# Designing a minibinder for a cytoplasmic protein from a WOR-3 bacterium

The target is a cytoplasmic protein from a candidate division WOR-3 bacterium, or possibly one domain of it.

Target sequence: MKKVALFTFNTDPVAFAHALLNAIEMRAKGWDAKVVIEGDSVKFVSLLRNETKPFADVWRRARDTGAIDCVCKACARKAGVEPAAIEQDLMLCSEMNGHPSMARFMEQGYEVVVV

Starting binder: GEEEELEEITEEDLEELLEELEKILAETKGSEEAIEEYIARVARRLKRSKNPNLYYRFRDHARKQFRKHPGEQRRKYIQALNDQ

All structures and binding effects here are computed rather than measured, and would need experiments to confirm them.

## Around the target's Asp69, Ile86 and Asp89

Arg59, on the binder's third helix, forms a salt bridge with the target's Asp69 and rests against Met91, but also lies near the positive charges of the target's Lys34 and Arg104. Does R59I leave binding intact? Yes, predicted binding is essentially untouched. Isoleucine keeps only the Met91 contact, while the binder's Asn53 comes to lie against the target's Arg104. Losing an attraction along with the repulsions may roughly cancel out. The starting binder remains the working design.

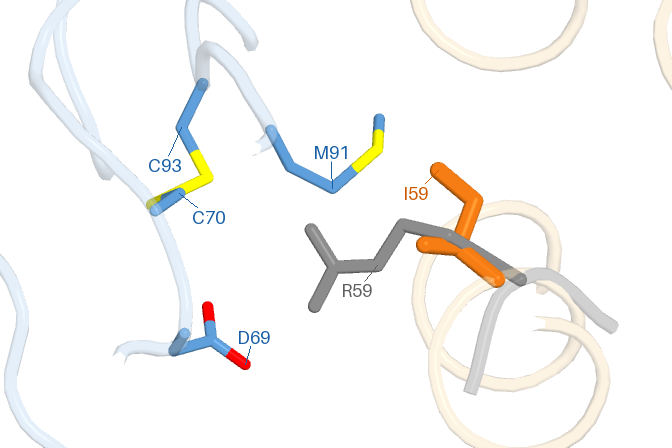
R59I near the target's Asp69 and Met91, with the old side chain in gray, the new one in orange and target residues in blue. Dashes in these pictures mark polar contacts in a single prediction; a bond that most other predictions lack is treated as absent in the text.

On the binder's fourth helix, Gln79 only grazes the target's Ile86. Is Q79L an upgrade over the working design? No, it is predicted to be a sideways move. Leucine does settle against Ile86, and the binder's Gln84 gains a hydrogen bond to the target's Ser94. Two greasy side chains are a natural match, but this contact may be too small to matter. Gln79 stays.

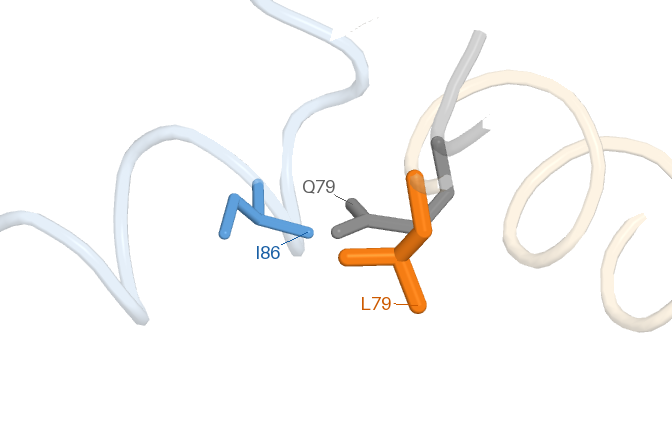
Q79L beside the target's Ile86.

Earlier in that helix, Arg74 makes a salt bridge with Asp89, in a target loop. Does R74E make the binder hold the target better? No, it is expected to bind worse. Glutamate puts a negative charge beside the negative Asp89, and turning attraction into repulsion is the likely cost. Arg74 is retained.

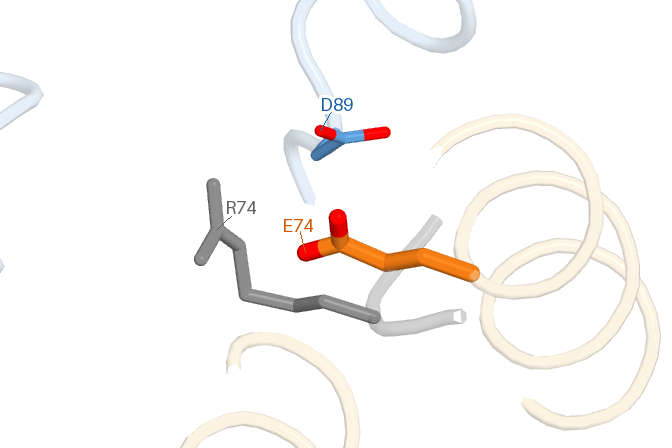
R74E next to the target's Asp89.

## The target's Arg104 helix and Asp89 loop

Tyr56, on the binder's third helix, lies against the target's Arg104. True or false: Y56Q makes for a weaker binder? True, and the predicted loss is large. The variant has no reliable bound position, so its contacts cannot be read. An aromatic ring offers a broad, flat face to an arginine, which a slim, flexible glutamine probably cannot replace. The change is dropped.

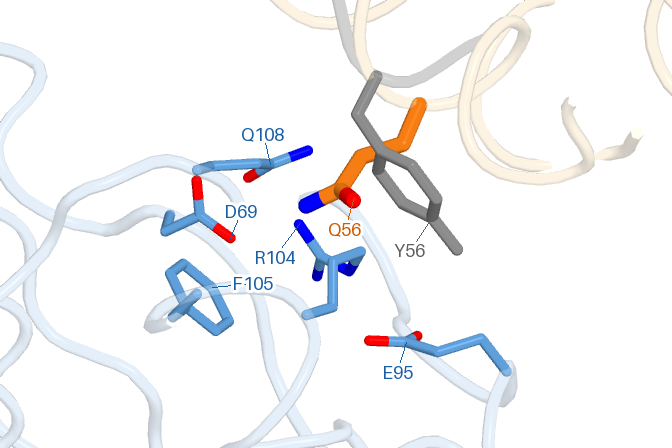
Y56Q laid onto the earlier design's pose, near the target's Glu95, Arg104 and Gln108.

Arg75, on the binder's fourth helix, leans on the target's Asp89 without forming a salt bridge. Would the binder bind better or worse after R75H? Much better, according to the prediction. Histidine forms a hydrogen bond to Asp89 and also nestles against Ile86. Its compact ring seems to suit a spot where an acid adjoins a hydrophobic side chain, offering a polar nitrogen to one and a flat surface to the other. R75H enters the working design.

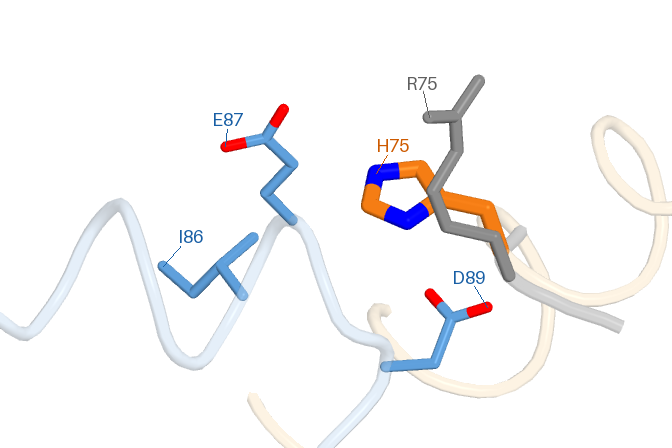
R75H among the target's Ile86, Glu87 and Asp89.

## Either side of the target's Met91

With His75 in place, the binder's Arg59 still pairs with the target's Asp69, touches Met91 and sits near Lys34. Does R59M leave binding intact? No, it severely impairs predicted binding. Methionine keeps the Met91 contact but gives up the salt bridge, and a new contact between the binder's Tyr56 and the target's Cys93 does not make up the difference.

The salt bridge alone cannot be the explanation, because isoleucine also lost it at no apparent cost. The two side chains differ in shape and were tried in different working designs, and the contacts do not reveal which difference matters. Arg59 stays.

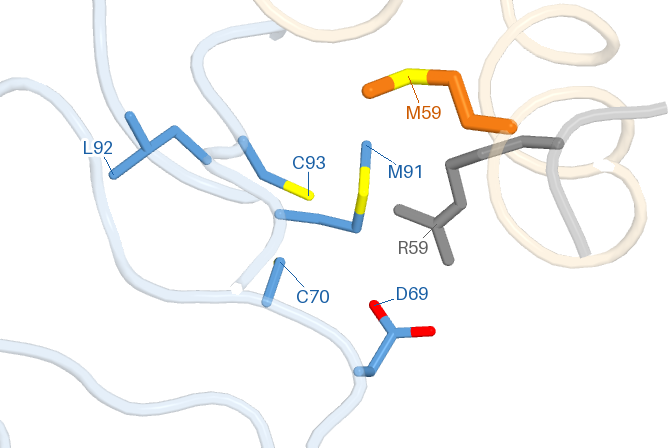
R59M near the target's Asp69, Met91 and Cys93.

Near the end of the binder, Asn82 forms hydrogen bonds to the backbone of the target's Leu90 and Leu92, and fits against Met91 and Leu92. Is N82Q an upgrade? No, the prediction makes it an even trade. Glutamine preserves the backbone bonds and the Met91 contact, though it no longer presses against Leu92. It carries the same amide group on a longer arm, which suggests that the amide matters more than the exact reach. The working design keeps Asn82.

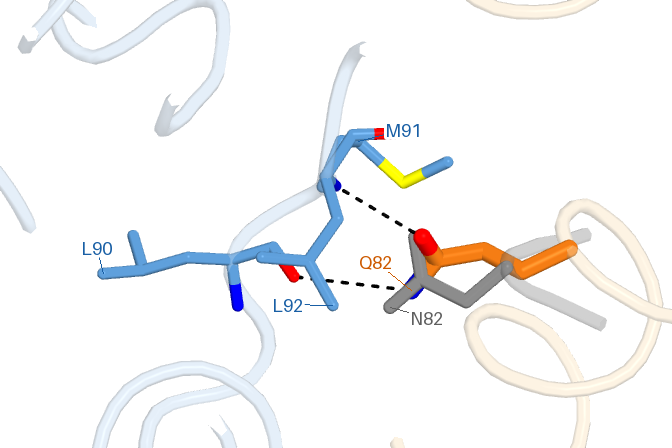
N82Q along the target's Leu90, Met91 and Leu92.

Consider again the binder's Arg59, paired with the target's Asp69, resting on Met91 and close to the positive Lys34. Does R59E improve binding? No, computed binding is far worse, and no convincing complex emerges. An acid might seem a good partner for Lys34, but it would also face Asp69, and the binder already has Asp60 next door. That crowding of negative charge is a plausible cause, and the change is set aside.

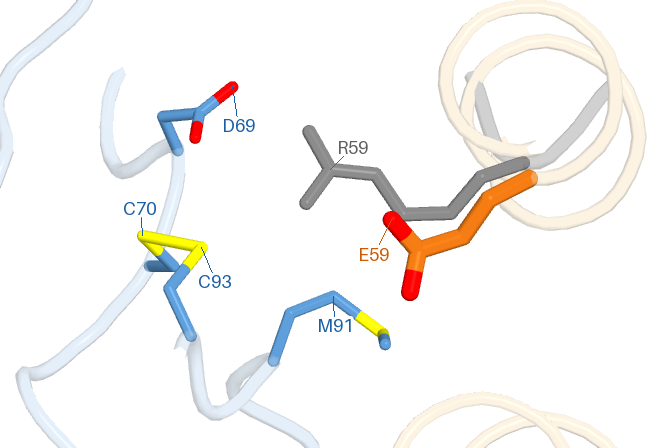
R59E laid onto the earlier design's pose, near the target's Asp69 and Met91.

The binder's Asn82 still holds the backbone of the target's Leu90 and Leu92 while touching Met91 and Leu92. True or false: N82D weakens binding? True, it is predicted to become much weaker. Aspartate stays against Met91 and Leu92 and keeps a backbone bond to Leu92, but the bond to Leu90 disappears. Elsewhere, the binder's Arg74 gains packing against the target's Asp89.

Asparagine and glutamine can both donate and accept hydrogen bonds, whereas a charged aspartate side chain can only accept them. The missing donor, along with a charge placed against hydrophobic residues, probably explains why glutamine is tolerated and aspartate is not. Asn82 remains.

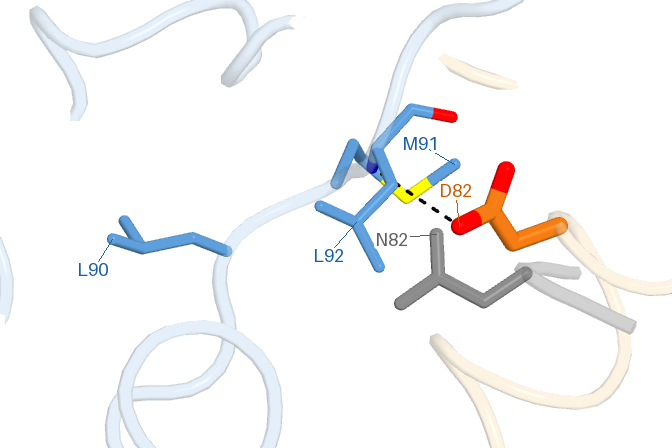
N82D along the target's Leu90, Met91 and Leu92.

## Along the binder's third helix

The ring of the binder's Tyr56 rests on the target's Arg104. Would binding be better or worse after Y56G? Far worse, the modelling suggests. As with glutamine, the binder finds no dependable placement on the target. Glycine removes the side chain altogether and also tends to destabilize helices. Since glutamine is comfortable in a helix and fares badly too, the loss of the tyrosine side chain is the likelier shared cause. Tyr56 is kept.

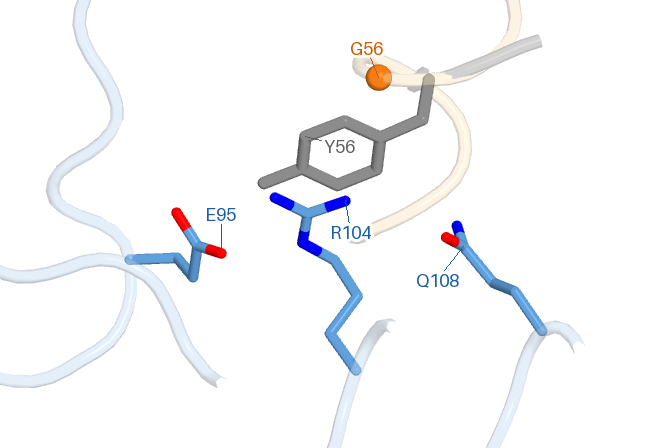
Y56G laid onto the earlier design's pose, near the target's Glu95, Arg104 and Gln108.

One turn along, the binder's Asp60 forms a salt bridge with Lys34, on a target strand, while lying near the like charge of the target's Asp69. Does D60L leave binding intact? No, predicted binding suffers badly, and the variant yields no trustworthy bound arrangement. Leucine would relieve the repulsion from Asp69, but it would also leave Lys34 facing a greasy group in place of a charged partner. The salt bridge appears to be worth more than the repulsion costs, so Asp60 stays.

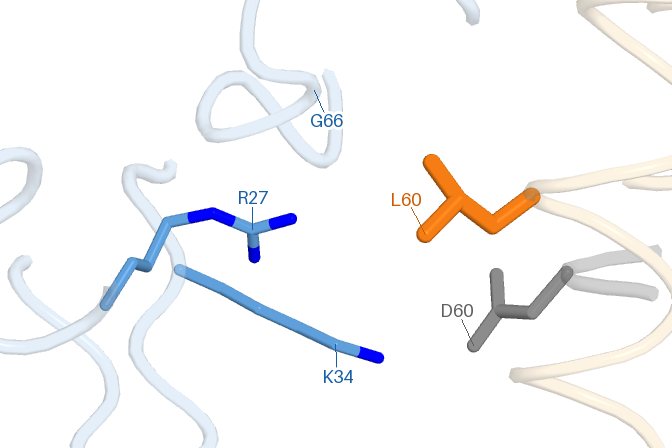
D60L near the target's Arg27, Lys34 and Gly66.

Another turn along, the binder's Arg63 makes a hydrogen bond to the backbone of the target's Ile68 and lies against Met91. Is R63V an upgrade over the working design? Yes, it is a clear upgrade in predicted binding. Valine gives up the hydrogen bond and keeps the Met91 contact. With no new contact to point to, the reason is uncertain, but a small hydrophobic group may cover methionine more cheaply than a long, charged side chain that has to be held still. R63V joins R75H in the working design.

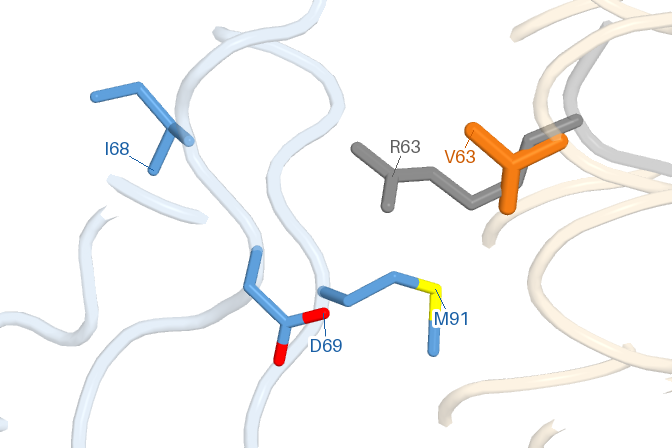
R63V near the target's Ile68, Asp69 and Met91.

## The binder's second helix and the edges of the interface

The binder's Ala34, on its second helix, has no lasting contact with the target. Does A34K make it bind better? No, predicted binding stays about the same. The new lysine makes no lasting contact either. Elsewhere, the binder's Asn53 meets the target's Arg104, and the binder's Arg59 is no longer close to the target's Lys34. Position 34 of the binder is probably too far from the interface to matter much, and the alanine is left in place.

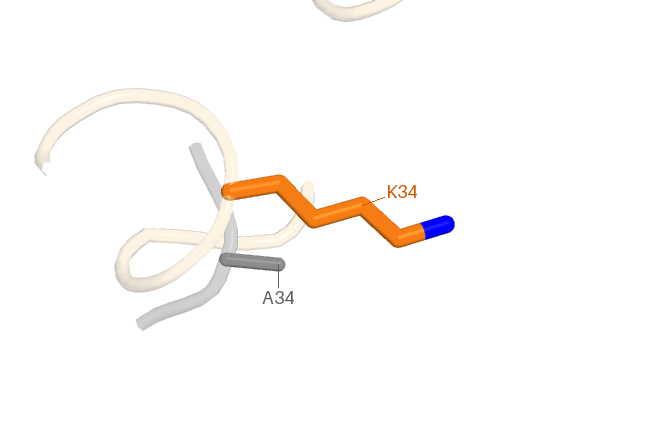
A34K on the binder, with no target residue close enough to be drawn.

In the working design, the binder's Gln79 now sits against the target's Ile86. True or false: Q79Y makes binding weaker? True, and by a wide margin in the prediction. Tyrosine still touches Ile86, but a hydrogen bond between the binder's Asn53 and the target's Glu107 is lost. Leucine was tolerated here in the starting binder, so the bulkier ring may be nudging the binder out of position, although the contacts do not establish that. The change is not kept.

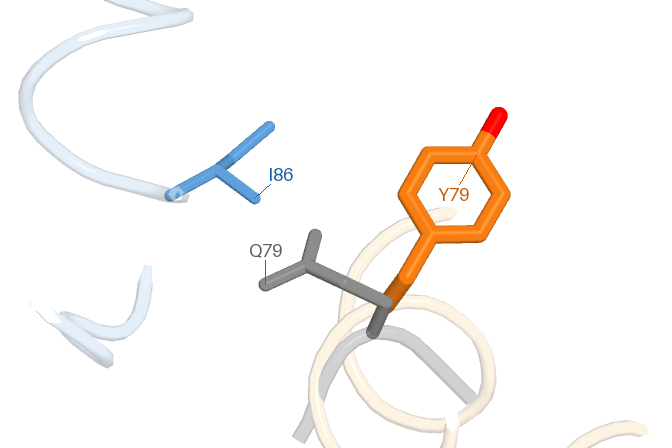
Q79Y beside the target's Ile86.

Leu81, on the binder's fourth helix, is among the side chains covering the target's Met91. Would the binder do better or worse with L81M? Neither, as binding is expected to be similar. Methionine keeps the Met91 contact, while the binder's Asn82 stops packing against the target's Leu92 and its Arg59 is no longer near the target's Lys34. A hydrophobic side chain of about this size seems to be sufficient. Leu81 stays.

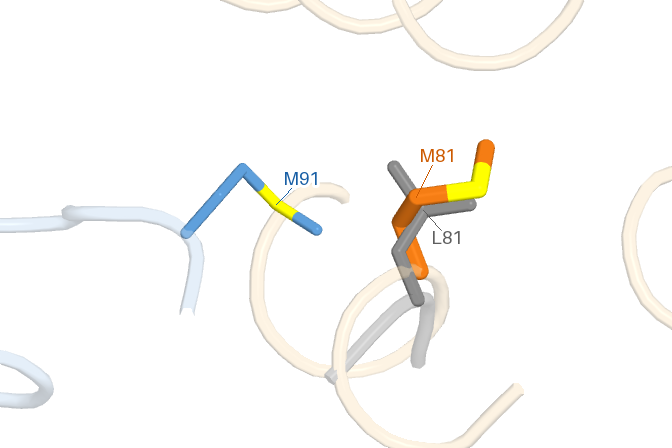
L81M against the target's Met91.

Arg57, on the binder's third helix, has no consistent partner on the target. Does R57S leave binding intact? Yes, computed binding barely moves. Serine gains a hydrogen bond to the target's Gln108, and the binder's Arg59 again loses its proximity to the target's Lys34. A hydrogen bond at the edge of an interface often just replaces one to water, which may be why this one adds nothing evident. The working design keeps Arg57.

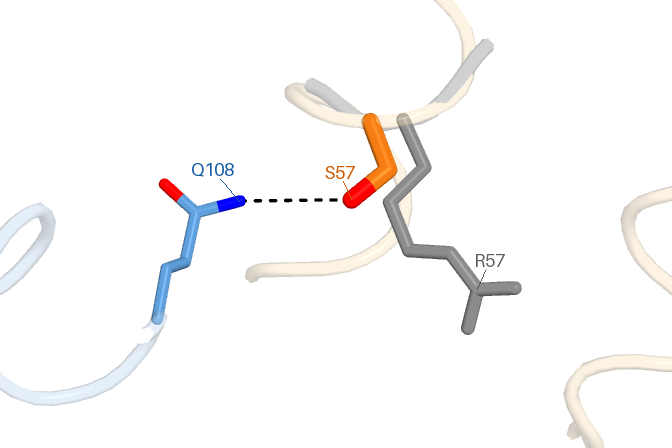
R57S next to the target's Gln108.

## The whole interface

The best design carries R75H and R63V. It is predicted to bind far better than the starting binder, with a confidently modelled interface.

Final binder: GEEEELEEITEEDLEELLEELEKILAETKGSEEAIEEYIARVARRLKRSKNPNLYYRFRDHAVKQFRKHPGEQRHKYIQALNDQ

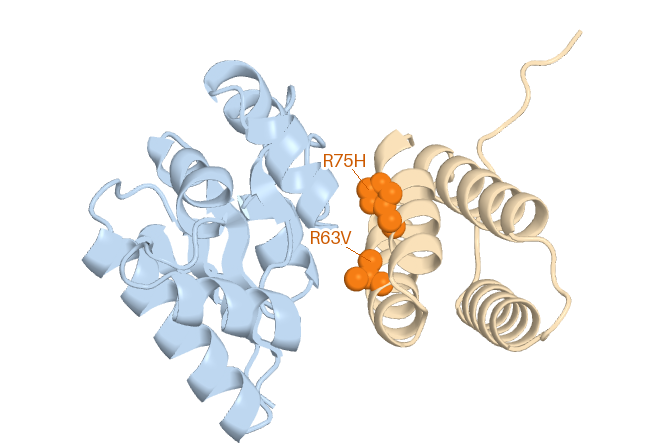
The whole final complex, with the target in pale blue, the binder in pale orange and the side chains that differ from the start as orange spheres.

So what does this target want? The predictions favor a binder that surrounds the target's Met91 from two helices, using Arg59, Val63, Ile78, Leu81 and Asn82. Small, hydrophobic valine is preferred to arginine at 63, and either leucine or methionine serves at 81, while Ile78 is untested. Position 82 calls for a neutral amide that can bond to the backbone of the target's Leu90 and Leu92.

Around that center, the predictions favor histidine at binder position 75 to span the target's Ile86 and Asp89, a positive side chain at 74 for Asp89, and an acid at 60 for Lys34. Tyrosine belongs at 56, where in the final model it meets the target's Arg104 and Glu95. Arginine facing the target's Asp69 is the safest choice at 59, although isoleucine is tolerated in the starting binder.

The predictions argue against acids at binder positions 59, 74 and 82, methionine at 59, leucine at 60, a bulky ring at 79, and giving up the ring at 56. Extra contacts at the margins, like those of Leu79 and Ser57, bring no expected gain in binding.